Interviewer: How does a binder cover a stretch of beta sheet where greasy side chains lie among histidines and acids? That is the problem at this site on adenosylmethionine decarboxylase from Chloroflexota.

The target sequence is: MHLIIDGYGSNVEILKSEEFIYRLLDQYPAEIGMTKISSPVVVRYTGDDWGISGFVMIAESHISIHTFVERCYVNIDVFSCKDFDAEQAIKDLSERLQLTERTTQLIDRDGQRFSRPGEKDRIAYTRL

The starting 72-residue minibinder is: SKKLENLSDEELKKFILEEIEKMPPKFKKVYYKMFQKMESNPEFDKEFLIRFAEFLLAKGYRMRALNFLRNS

Here is the predicted structure of the unmutated complex.
């Protein structure tokens, strides 16, 4: 099962923060009952379209995050050998990254799509 | 594709670098930096690097497929 989120309208201070992205990747797997097999790997990209990129491996699964700070854009991959609650993951990650808009794609491991590519959702959330 | 677990350490490294080279320019630099971090830390063993190679394959395939559709 593979979830792809393209998120927009996030907070620049979050998207430029290497520490925030690291802590998100470090802490979120346990909140969904998943165990990391190693520490997250997080890097800063300082060229054109700069941002933070992070990757964490979970038992036969992974999460990756790439931020594009000037565009207020984030790309998220959640890949798992097992089914997971994709709607909950979309909600959780949207709230943590303060997304105001997103598009989502959900693909099973056999390449079947469960949602339409490019469909956008507007998100209302309360800042914490 | 071939079973990545049957590759030698050097063959796996070569495979990873080749998959990174297929990425768009920003992602090349990003994943190359990630791989360098993984290589410098013994926490990231061969089994982890096989899983990273599988991730690169999946990510690279989607990026090329999306680019093809946009340009066709």

Designer: It has to bury the greasy parts without stranding the polar ones. Every structure and outcome here is computed, and none has been checked by experiment.

Interviewer: Take the binder swap K to W at position 26. The lysine lies against target Y45 and F68 and hydrogen-bonds to the backbone of D49 and T67.

Designer: It is predicted to be harmless, but no gain, so the start remains the working design. Tryptophan keeps only target F68; new contacts elsewhere may offset the lost bonds.

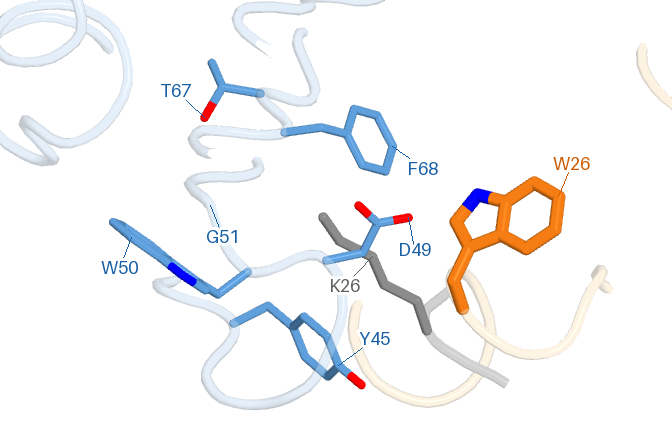
K to W at position 26, old side chain gray and new orange, with target residues including Y45 and F68 in blue. Dashes in these pictures mark polar contacts in a single prediction; the discussion ignores those that don't recur across predictions.

Interviewer: What about F to S at position 27, M to L at 38 and R to W at 62? The originals touch target H66, V41 and F55, and H2 and D77, respectively.

Designer: Predicted affinity decreases sharply. No reliable pose emerges, so the blame cannot be divided.

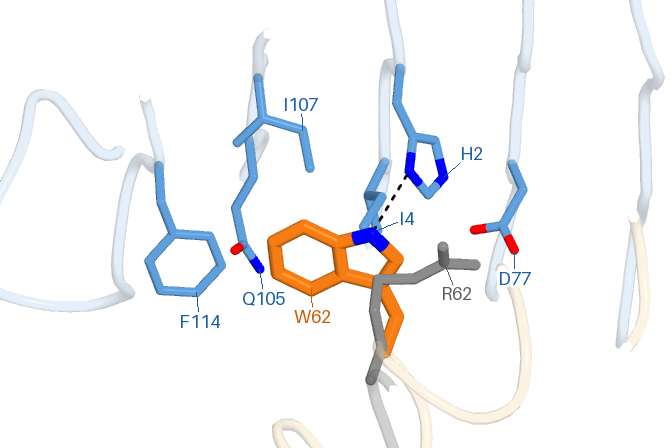
R to W at position 62, near target H2, I4 and D77.

Interviewer: And E to D at position 43? This loop glutamate touches target S38 and hydrogen-bonds to S39.

Designer: That scores below the working design. Aspartate makes no lasting contact, probably because it is one carbon too short.

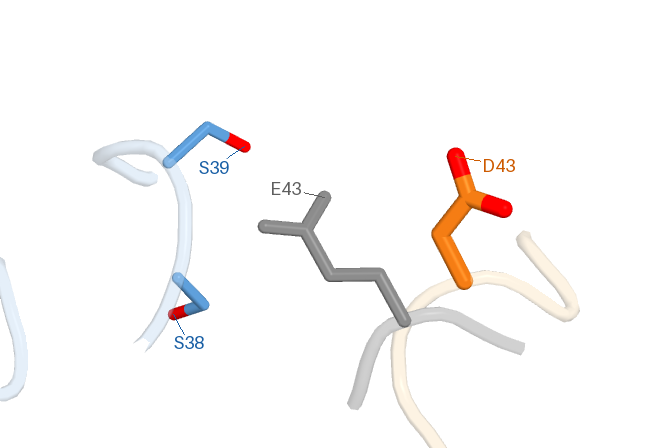
E to D at position 43, with target S38 and S39.

Interviewer: Consider F to H at position 55, in helix 4, where the ring rests on target H62 and S64.

Designer: Predicted affinity increases, and this becomes the working design. Histidine meets target F55 and H62 and hydrogen-bonds to the latter. A ring with polar atoms seems to suit this half-polar spot.

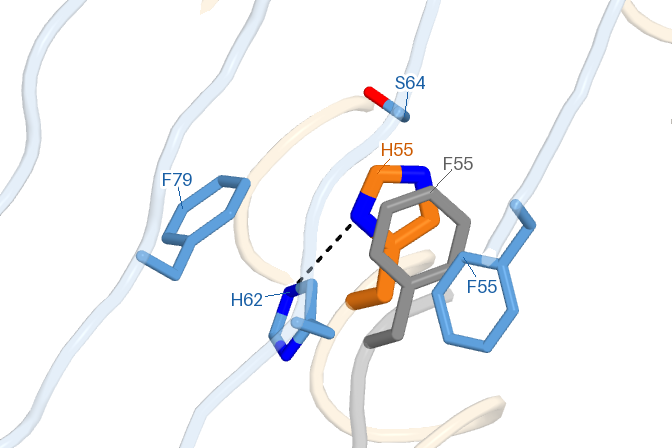
F to H at binder position 55, with target F55, H62 and S64.

Interviewer: Now F to Q at position 27, M to R at 34 and R to K at 51. The phenylalanine touches target H66 and F68, the methionine V41, V43 and S53 through F55, and the arginine M57 and E60.

Designer: The design is far inferior by the score, with no dependable pose. Burying a charge at position 34 is a plausible cause, though it is not isolated.

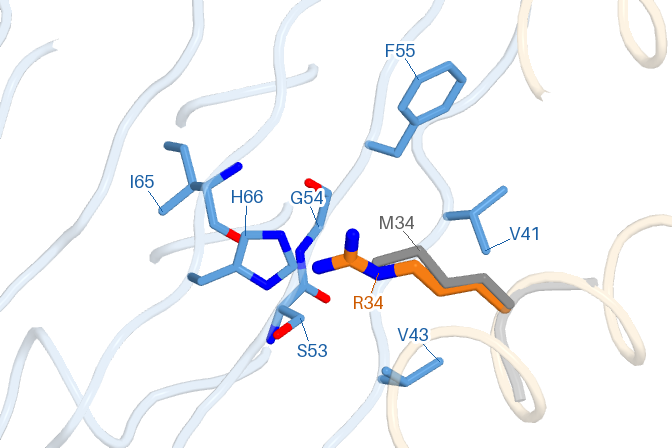
M to R at position 34, laid onto the earlier pose, with target V41, V43 and F55.

Interviewer: How does Y to I at position 31 fare? The tyrosine leans on target H66 and hydrogen-bonds to it.

Designer: It is expected to hurt badly. Isoleucine only grazes H66, and binder K26 loses its backbone bonds. The tyrosine's reach and hydroxyl probably help seat helix 3.

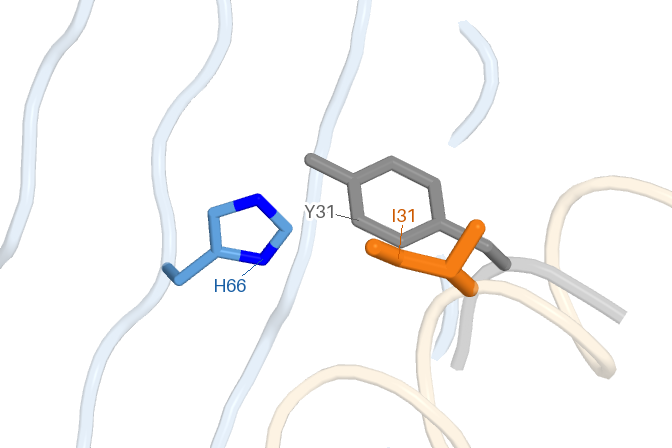
Y to I at position 31, beside target H66.

Interviewer: Suppose K to R at position 26, F to R at 48 and R to H at 51. The lysine holds the target's Y45 patch, the phenylalanine covers S38, F55 and M57, and the arginine meets M57 and E60.

Designer: Together they are predicted to be harmful. The pose shifts: binder R26 adds a bond to target S53, R48 moves to target I37 and A59, and H51 keeps only target E60. Removing a hydrophobic ring from the greasy patch may be the cost.

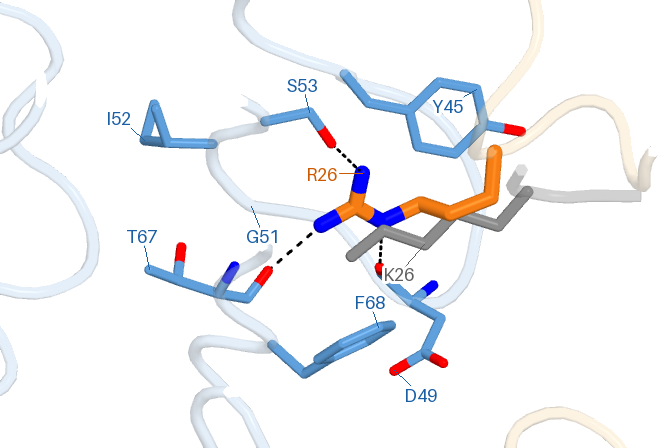
K to R at position 26, with target Y45, S53 and F68.

Interviewer: And R to H at position 51 alone, beside target M57 and E60?

Designer: It scores level and is not kept. Histidine still touches M57, and the result suggests that the previous loss involves the other swaps.

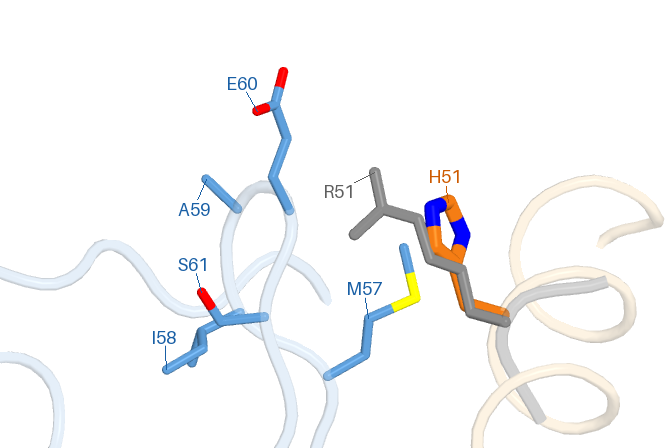
R to H at position 51, near target M57 and E60.

Interviewer: What of M to P at position 38, which sits against target V41 and F55?

Designer: That falls far below the working design in score. Proline has no stable contact, the pose shifts, and binder E43 lets go of target S39. Lacking a backbone NH, proline likely distorts helix 3 and the following loop.

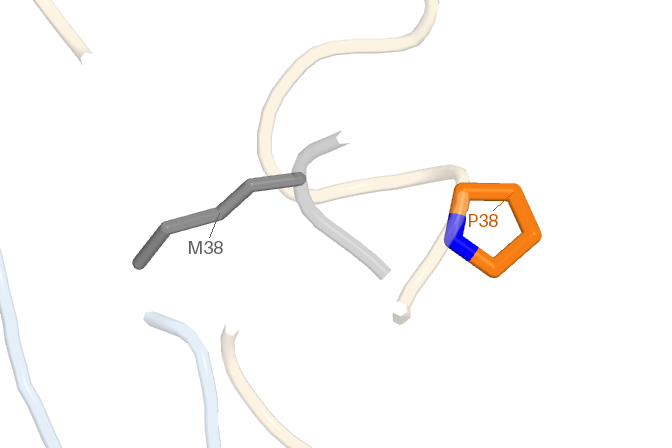
M to P at position 38, with the old binder laid onto the new pose.

Interviewer: Take K to R at position 26, F to Y at 27 and Y to W at 31. Between them, the originals engage target Y45, D49, H66, T67 and F68.

Designer: Predicted affinity decreases. Both rings still touch target H66, and arginine touches D49 and F68, but the hydrogen bonds from positions 26 and 31 vanish, which may explain it.

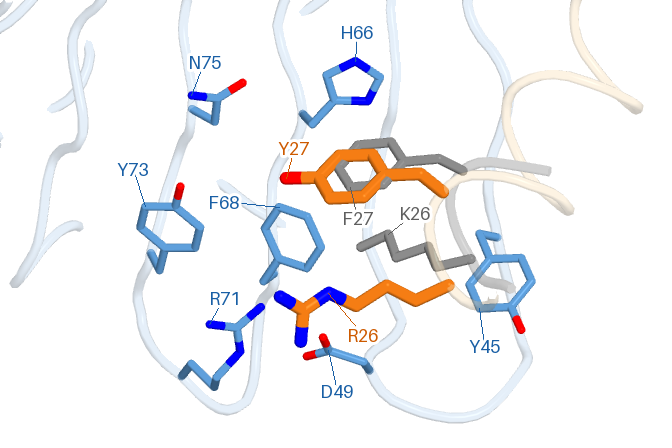
K to R at position 26 and F to Y at 27, with target D49, H66 and F68.

Interviewer: How about K to R at position 29, R to I at 51 and R to K at 62? They currently touch target Y45, M57 and E60, and I4, respectively.

Designer: The set is predicted to be harmless, and the working design stands. The partners are much the same, with isoleucine trading target E60 for H62, so these positions appear tolerant.

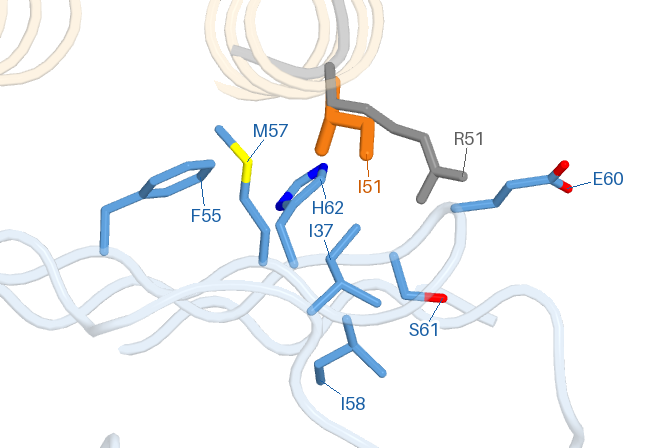
R to I at position 51, with target M57, E60 and H62.

Interviewer: Next, K to R at position 33, M to Y at 38 and E to T at 43. The lysine contacts target V43 and the R44 backbone, the methionine V41 and F55, the glutamate S38 and S39.

Designer: They are expected to hurt greatly. The binder sits differently, and none of the new residues holds the target. Tyrosine's bulk or threonine's short reach could contribute.

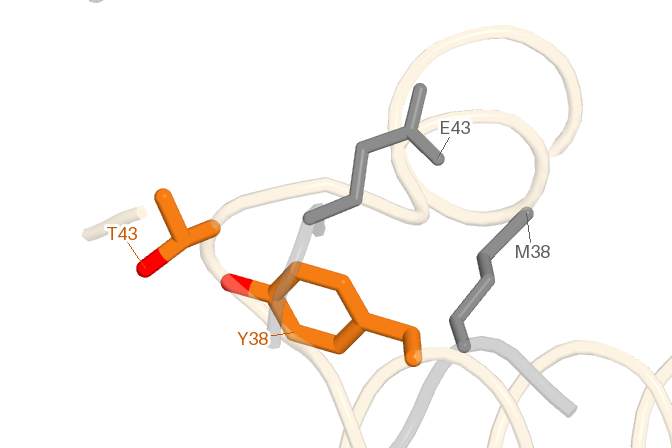
M to Y at position 38 and E to T at 43, with the old binder laid onto the new pose.

Interviewer: Consider F to P at position 27, V to I at 30 and H to V at 55. The phenylalanine meets target H66 and F68, the valine V43, Y45 and S53, the histidine F55 and H62.

Designer: This scores far below the working design. In a shifted pose, proline loses contact, isoleucine keeps only target Y45, and valine touches M57 and H62 without a hydrogen bond. Proline within a helix is a likely culprit, but an unproven one.

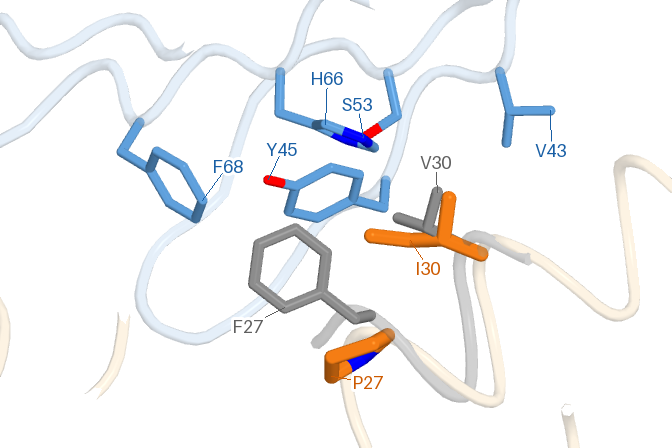
V to I at position 30 and F to P at 27, with target Y45, H66 and F68.

Interviewer: And F to A at the binder's position 68, which has no regular target partner?

Designer: Predicted affinity is about unchanged, and the swap is dropped. Alanine has no partner either, presumably why it matters little.

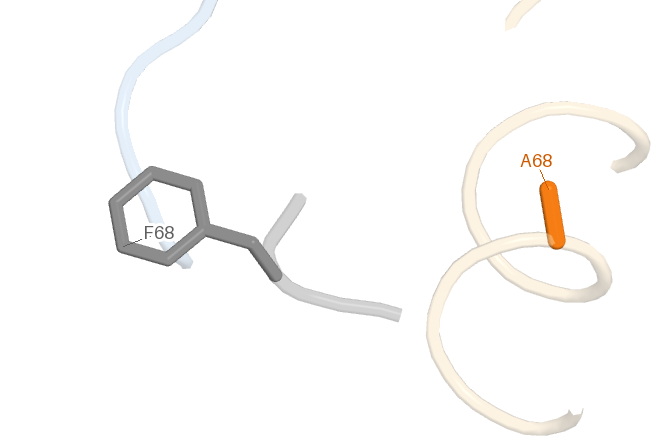
F to A at binder position 68, with the old binder laid onto the new pose.

Interviewer: What does M to L at position 38 do alone, against target V41 and F55?

Designer: It is inferior by the score. Leucine keeps only V41, while binder M34 and F44 lose that same target residue. Its branching may disturb the neighbours' fit.

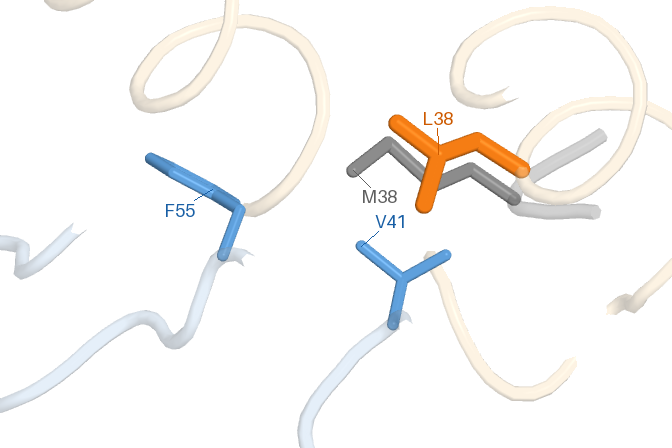
M to L at position 38, with target V41 and F55.

Interviewer: Now A to L at position 58, R to E at 62 and L to K at 66. The alanine touches target F79, the arginine I4, and the leucine nothing consistently.

Designer: The trio is predicted to be helpful and enters the working design. The pose shifts, leucine spans target F79 and F114, and lysine forms a salt bridge with D6. Glutamate keeps target I4 and hydrogen-bonds to N75, though close to the acids D6 and D77. The gains seemingly outweigh that repulsion, but no single swap can be credited.

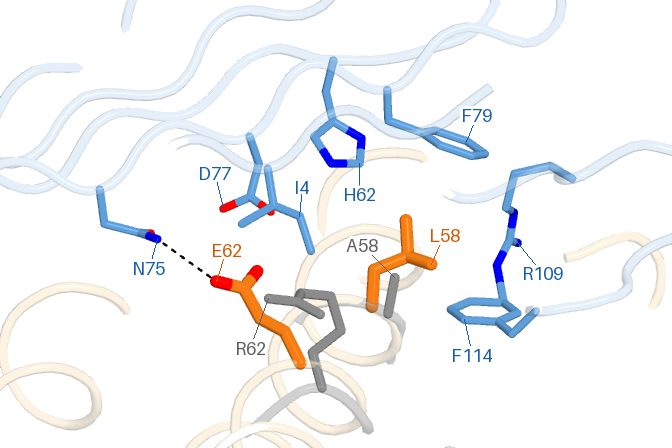
R to E at position 62 and A to L at 58, with target I4, N75, F79 and F114.

Interviewer: Take S to F at position 1, M to L at 34 and R to K at 51. The serine has no partner, the methionine spans target V41, V43 and S53 through F55, and the arginine meets M57, E60, S61 and the A59 backbone.

Designer: That scores below the working design. Phenylalanine stays unengaged, leucine loses target S53 and G54, and lysine touches I37 and M57. Binder K33 and E43 also lose hydrogen bonds. Leucine's shorter reach may be part of the reason.

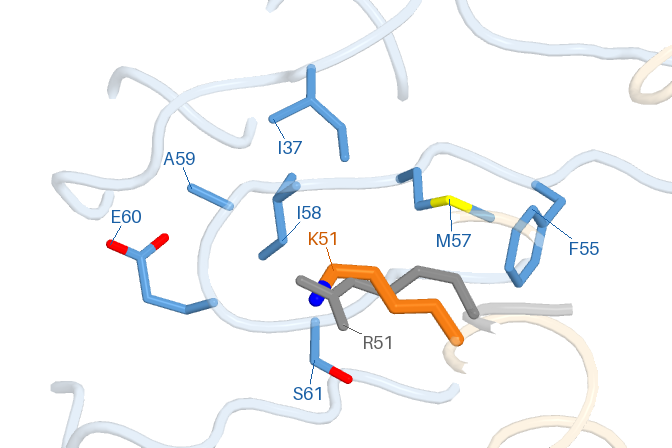
R to K at position 51, with target I37, M57 and A59.

Interviewer: Which design is best overall?

Designer: The one carrying H55, L58, E62 and K66. It scores far above the start, with a confidently predicted interface.

Its sequence is: SKKLENLSDEELKKFILEEIEKMPPKFKKVYYKMFQKMESNPEFDKEFLIRFAEHLLLKGYEMRAKNFLRNS

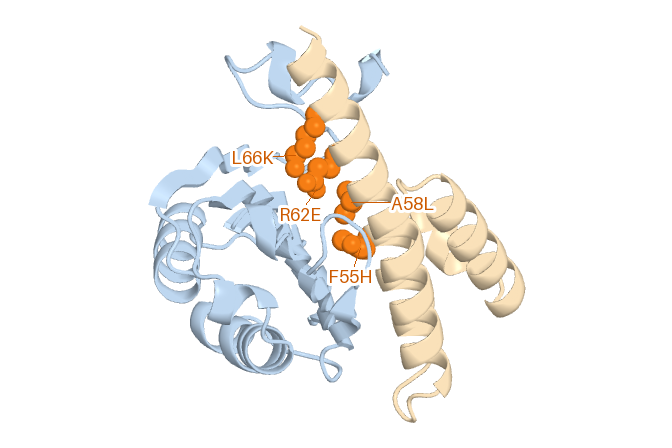
The final complex, target pale blue and binder pale orange, with side chains that differ from the start as orange spheres.

Interviewer: So what does this target want from a binder?

Designer: Along helix 3, the predictions favor F27 and a hydrogen-bonding Y31 against target H66, with V30 and flexible methionines at 34 and 38 over the target's V41 and V43 patch. The loop does better with glutamate at 43, long enough to reach target S39. Single swaps support positions 31, 38 and 43; the others rest on combined ones.

Along helix 4, they favor F48 and F52 covering target F55, and histidine at 55 bonding to target H62. As a group, they also favor leucine at 58 near target F79 and F114, glutamate at 62 near target N75, and lysine at 66 facing target D6. Binder positions 26, 29, 51 and 68 tolerate some change. The predictions disfavor proline in helix 3, shorter side chains at 31 or 43, leucine at 38 and, less certainly, charges at 34 or 48.